The site on bacterial NADH-quinone oxidoreductase subunit E poses a mixed chemical problem. Acidic side chains and exposed loop backbone lie among aromatic and aliphatic patches, so a binder must cover nonpolar surface while finding partners for the polar groups around it. All structures and outcomes here are computational predictions, and none has been checked by experiment.

Target sequence: MSKADLANILSVDAVEEINVWIKKYPSNRKRSAIIPALTIAQEELGYLATKTMDAVADYLEIPHIAAYEVATFYSMFALEPQGKHVISLCTNVSCMLAGSEELKQWFHDELGITPGETSDDGRITLKEVECLAACGGAPMLEVDKQYHENLDVTKLAHLIKELP

Starting minibinder, 85 residues: GYFSLEEQIEMRHRRMAIQVREYIRNSEKMKKQYRGKEVEDDDGNIVSASELLRIRFRRRMRKMLAEAEEQGNEEVVRILRDYLQ

Co-folded model of the target and the binder:
Amino acid sequence: MSKADLANILSVDAVEEINVWIKKYPSNRKRSAIIPALTIAQEELGYLATKTMDAVADYLEIPHIAAYEVATFYSMFALEPQGKHVISLCTNVSCMLAGSEELKQWFHDELGITPGETSDDGRITLKEVECLAACGGAPMLEVDKQYHENLDVTKLAHLIKELP
Amino acid sequence: GYFSLEEQIEMRHRRMAIQVREYIRNSEKMKKQYRGKEVEDDDGNIVSASELLRIRFRRRMRKMLAEAEEQGNEEVVRILRDYLQ
Repeated sequence: MSKADLANILSVDAVEEINVWIKKYPSNRKRSAIIPALTIAQEELGYLATKTMDAVADYLEIPHIAAYEVATFYSMFALEPQGKHVISLCTNVSCMLAGSEELKQWFHDELGITPGETSDDGRITLKEVECLAACGGAPMLEVDKQYHENLDVTKLAHLIKELP
Repeated sequence: GYFSLEEQIEMRHRRMAIQVREYIRNSEKMKKQYRGKEVEDDDGNIVSASELLRIRFRRRMRKMLAEAEEQGNEEVVRILRDYLQ
């Protein structure tokens, strides 16, 4: 894949943002920009397709396999198309004790998905996260950057039904 | 909120378990997406991308397993032993 492929995949603004990151490193250390480059690409495209990772790796002059390893290891990267709504279910100790496993079971039973999966209708991608706001609000989840607290399966069913 | 030392340890162990499950899921997705493709390895040989990824992902997972055993993180140990079996 040629270097021109990145400019055909990302907007001019995204490529310029990647260049700002590359300039922060010595010319022999372009690989240090791999995480911000993949982040910028994902923010624009919604996930990291194989051709996207290859183009970013080529642009940074690193082996493709190195980009694959980074994209696999860090949990903020999405390797498949995401659903219309991304739901992050907190399963830390406080949420687990307050019933997050029942919510996780609801997603499996009613939508056929477990963490990492997208529902068949393409509406919902479920993720598992550690909740940073552990006091008082468990069990909780985030839908498209909006928190929902003190959930049970009845409230969850209503919440999902009301999503467009 | 403040948590006891025991609670802090449990939260760190649980966080690692969540990260390990995500890593396993991502490793399977990546291997599937690159089935049939070839890449250059460190020695310059052209090899199957999915096989090279399998080797590298399993090597990292064995390191994670050894660390989890040392730390007493039984949830991560169970996850990784079941997967690497």

The binder's first helix runs from target V93, past E128 and the loop bearing L79, to T50. Its second helix lies against target I65, E69 and F73. The starting design is the initial running best.

The mutant K29->Q is far less likely to bind, by the model. Binder K29, in the first helix, packs against target E80, forms a salt bridge with it and hydrogen-bonds to the backbone of G116. With glutamine, the model cannot place the binder reliably. The shorter, neutral side chain probably cannot link these two target loops.

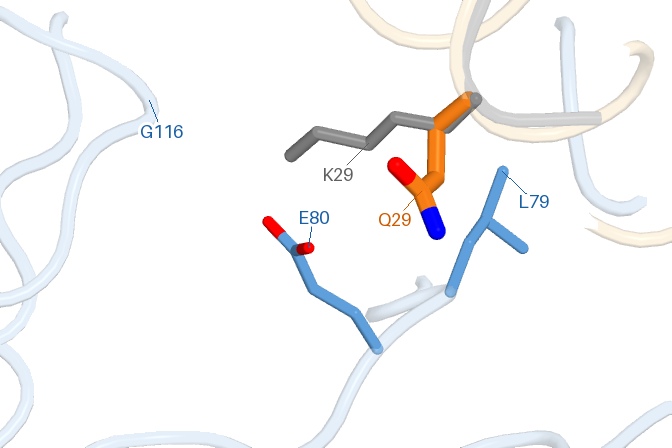
K29->Q near target L79, E80 and G116, with the old side chain gray, the new one orange and target residues blue. In every panel, a dashed line is a polar contact in that particular model; the text counts only contacts that most of the models share.

R56->A is predicted to diminish binding sharply. In the second helix, R56 lies against target I65 and E69 and pairs with the E69 carboxylate. Alanine has neither the reach nor the charge for this, and no dependable binding arrangement emerges.

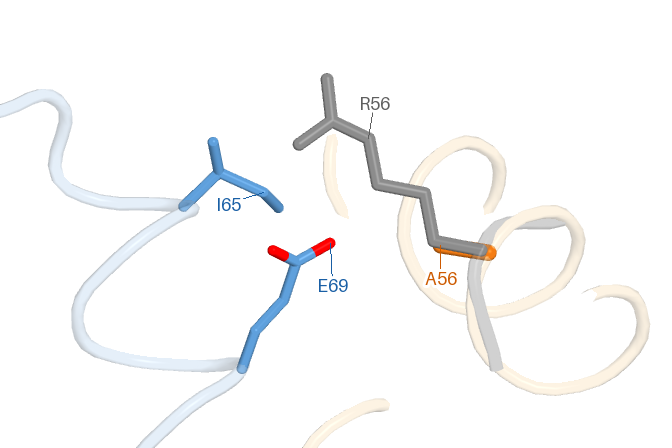
R56->A laid onto the earlier design's pose, beside target I65 and E69.

With R56->S, the predicted effect is strongly negative, and the binder's placement is again uncertain. A hydroxyl on so short a side chain appears to be no substitute for arginine's contacts with I65 and E69.

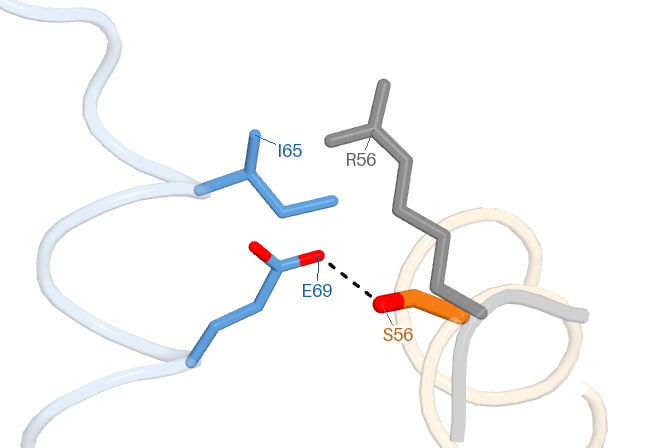
R56->S with target I65 and E69.

R56->Y is predicted to be severely damaging and also yields no reliable complex. Tyrosine offers bulk and a hydrogen-bond donor but no charge. Together, the substitutions here suggest that the site needs a long, positive side chain facing E69.

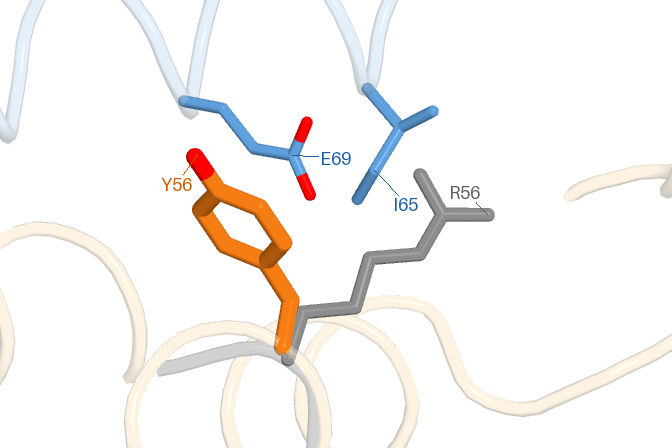
R56->Y superimposed on the earlier design's pose, near target I65 and E69.

The modelled interface deteriorates greatly with I18->M. Methionine touches target E128, V129 and E130 just as isoleucine does, but elsewhere binder R14 loses its salt bridge to E101 and binder R56 leaves I65. The branched isoleucine may seat the first helix more precisely, although the local contacts do not explain the drop.

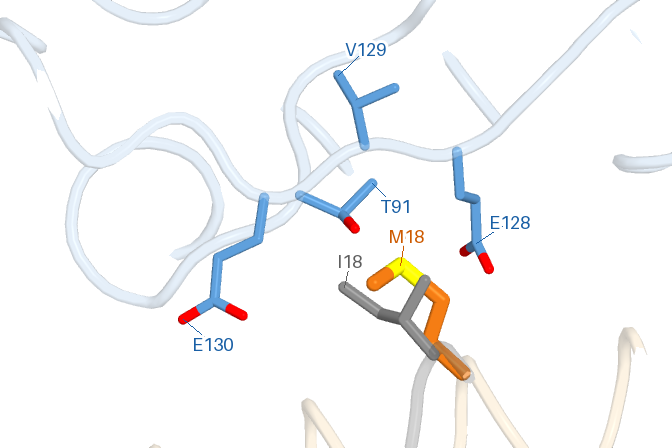
I18->M among target T91, E128, V129 and E130.

M11->H is predicted to be tolerated, with essentially no change. Both side chains rest on target V93, so this spot early in the first helix seems to accept a polar ring as well as a nonpolar chain. The running best keeps methionine.

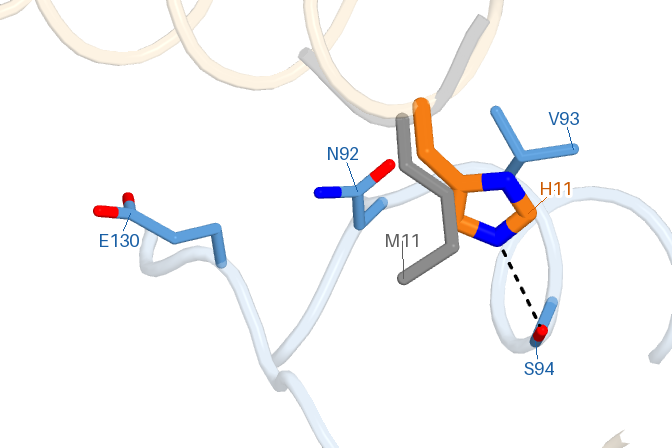
M11->H with target N92, V93, S94 and E130.

E22->I/K37->R is predicted to boost binding. In the first helix, I22 packs against target S75 as glutamate did, while removing a negative charge near an acidic surface. In the following loop, K37 only grazes target T50, whereas R37 forms a salt bridge with D54. Binder Y34 also gains a hydrogen bond to T50, and binder I18 loses contact with V129. Either mutation could account for the gain, and both enter the running best.

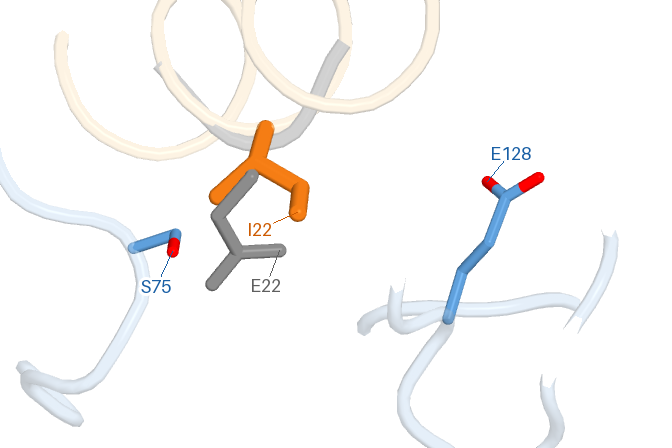
E22->I, from the double mutant, near target S75 and E128.

R21->A makes the design much less likely to bind, by the model. R21, in the first helix, forms a salt bridge with target E128, and the alanine mutant has no reliable placement. Binder R25 also pairs with E128 in the starting design, but apparently cannot compensate.

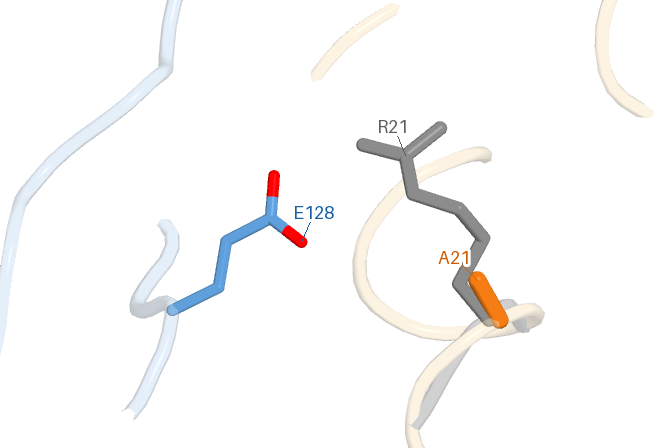
R21->A laid onto the earlier design's pose, opposite target E128.

Y34->D is predicted to be highly damaging. At the end of the first helix, Y34 packs against target T50 and Y68 and hydrogen-bonds to T50. Aspartate makes no lasting contact, and the binder sits differently. A short, charged group probably suits this partly nonpolar patch poorly, especially with target D54 nearby.

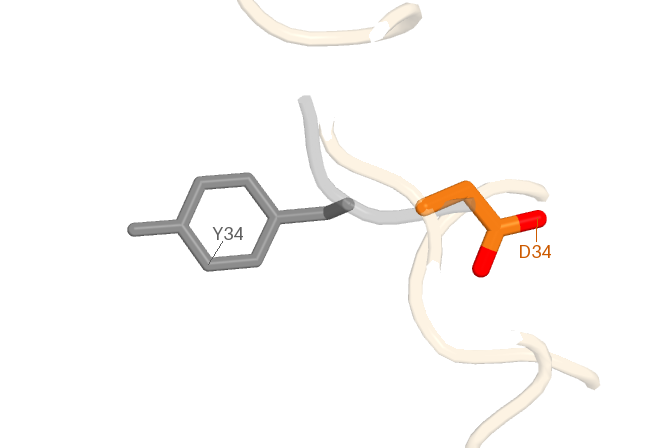
Y34->D with the old binder laid onto the new pose, where no target residue is close enough to draw.

The predicted effect of L53->R is negative. L53, in the second helix, covers target I65 and Y68. Arginine finds no consistent partner, and the binder adopts another pose. Despite the target's many acids, this spot seems to call for a nonpolar side chain.

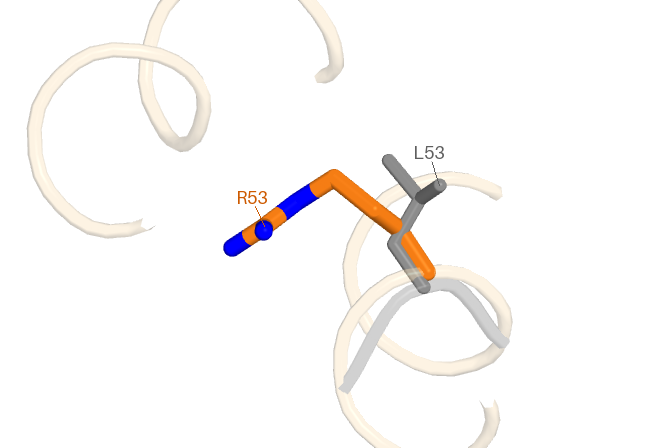
L53->R with the old binder overlaid on the new pose and no target residue near enough to show.

Q33->N is predicted to be advantageous. Asparagine keeps glutamine's hydrogen bond to the backbone of target L79, using a side chain one methylene shorter. The neighboring binder Y34 trades its earlier hydrogen bond with T50 for one to the T50 backbone, packs against M53 and hydrogen-bonds to D54. The shorter amide may let this end of the helix settle more favorably. N33 joins the running best.

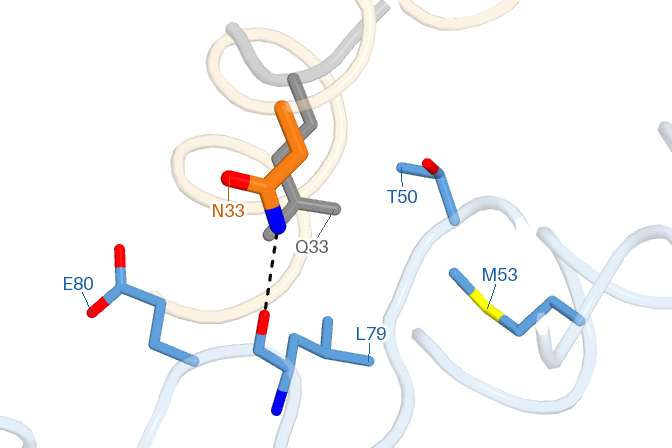
Q33->N among target T50, M53, L79 and E80.

E10->Y/N26->F is predicted to diminish binding drastically. Both positions are in the first helix: E10 rests on target V93, while N26 hydrogen-bonds to the backbone of T72 and packs against T72 and L79. The mutant cannot be placed with confidence. Phenylalanine cannot make that hydrogen bond and may crowd the site, but its effect cannot be separated from that of Y10.

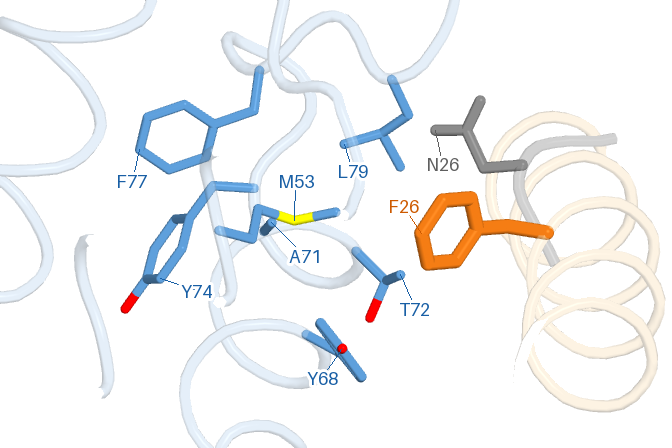
N26->F, from the double mutant, surrounded by target M53, Y68, A71, T72, Y74, F77 and L79.

For R14->E, the predicted effect is heavily negative. R14, in the first helix, hydrogen-bonds to the backbone of target T91, packs against N92 and V93, and pairs with E101. The glutamate mutant yields no dependable complex, plausibly because it lacks arginine's donors and turns attraction to E101 into repulsion.

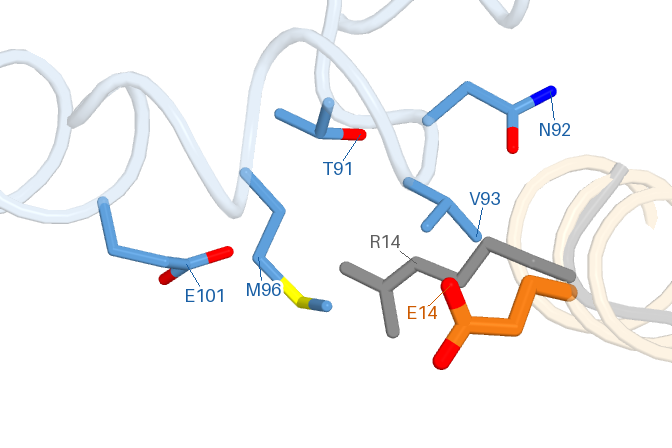
R14->E laid onto the earlier design's pose, with target T91, N92, V93, M96 and E101.

With R21->K/Y23->H, the modelled interface deteriorates markedly. Lysine keeps the charge but hardly reaches target E128, so the salt bridge disappears. Y23 packs against target T72 and F73, whereas H23 keeps only F73 and adds a hydrogen bond to its backbone.

Elsewhere, binder M11, N26 and M30 lose packing on target V93, L79 and M53, respectively. New contacts from binder M30 to T72, N33 to T50 and R37 to D54 evidently do not compensate. The result is consistent with a need for arginine at position 21, though H23 may share the blame.

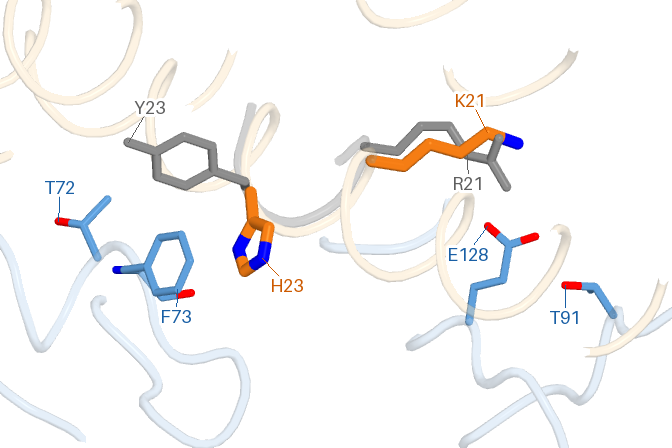
R21->K/Y23->H with target T72, F73, T91 and E128.

The modelled interface improves with Y34->L. Leucine retains packing against target T50 and Y68, but gives up tyrosine's contact with M53 and its hydrogen bonds to D54 and the T50 backbone. Binder R37 also loses a hydrogen bond to T50. The shorter list of contacts does not explain the gain. Read alongside the aspartate mutant, it suggests that nonpolar fit matters more here than hydrogen bonding. L34 is carried into the running best.

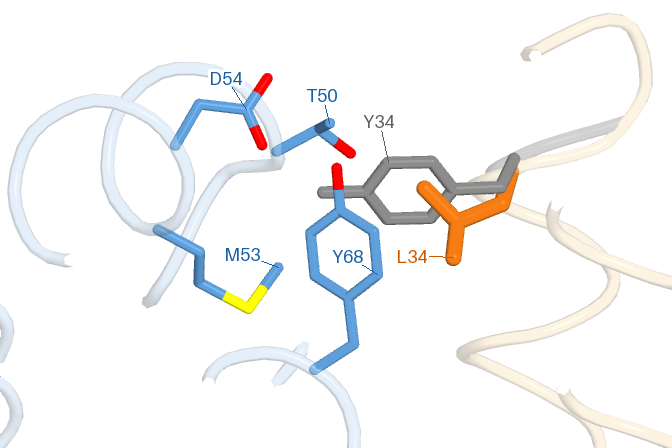
Y34->L beside target T50, M53, D54 and Y68.

E10->I is predicted to leave binding about the same. Glutamate packs against target V93, while isoleucine only brushes it, so extra hydrophobicity at this edge brings no apparent benefit. E10 is retained.

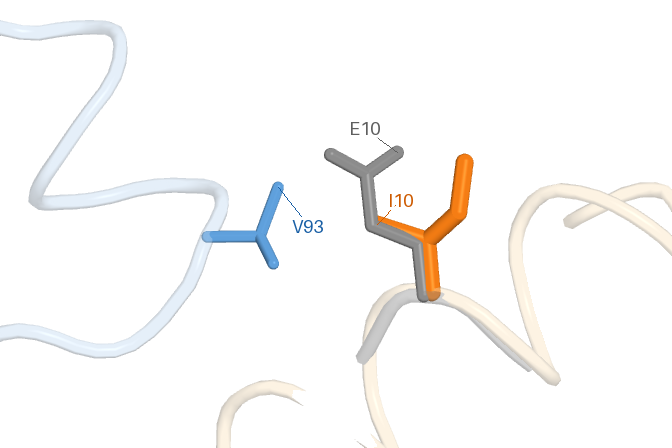
E10->I near target V93.

The best design overall carries E22->I/Q33->N/Y34->L/K37->R. It has a confidently modelled interface and is far more likely to bind than the starting design, by the model.

Final sequence: GYFSLEEQIEMRHRRMAIQVRIYIRNSEKMKKNLRGREVEDDDGNIVSASELLRIRFRRRMRKMLAEAEEQGNEEVVRILRDYLQ

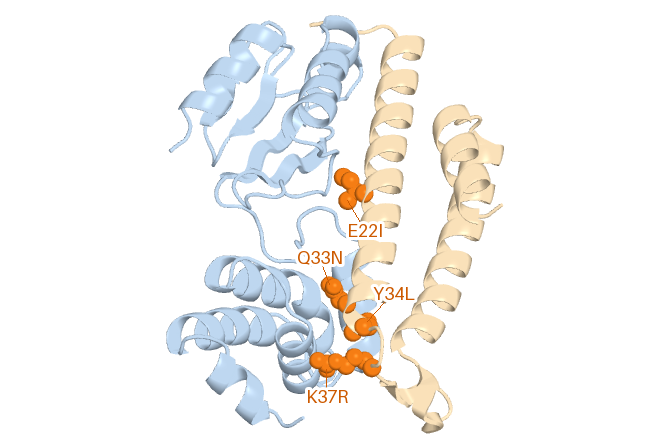
The final complex, with the target pale blue, the binder pale orange and side chains that differ from the start as orange spheres.

For this target, the predictions favor long, positive side chains aimed at its glutamates: binder R14 at E101, R21 at E128, K29 at E80 and R56 at E69. Binder R25 also pairs with E128 but is not varied here. Between these anchors they favor nonpolar residues, with I18 over target E128 and E130, L34 on T50 and Y68, and L53 on I65 and Y68. The short amide N33 suits the target's L79 backbone.

Binder I22 and R37 are supported only as a pair, and R37 ends up packed against T50 without its salt bridge to D54. The evidence for keeping Y23 and N26 against target T72 is likewise limited to double mutants, while positions 10 and 11 appear more permissive. The predictions argue against neutralizing or reversing the positive anchors, replacing I18 with methionine, or putting aspartate at position 34 or arginine at position 53.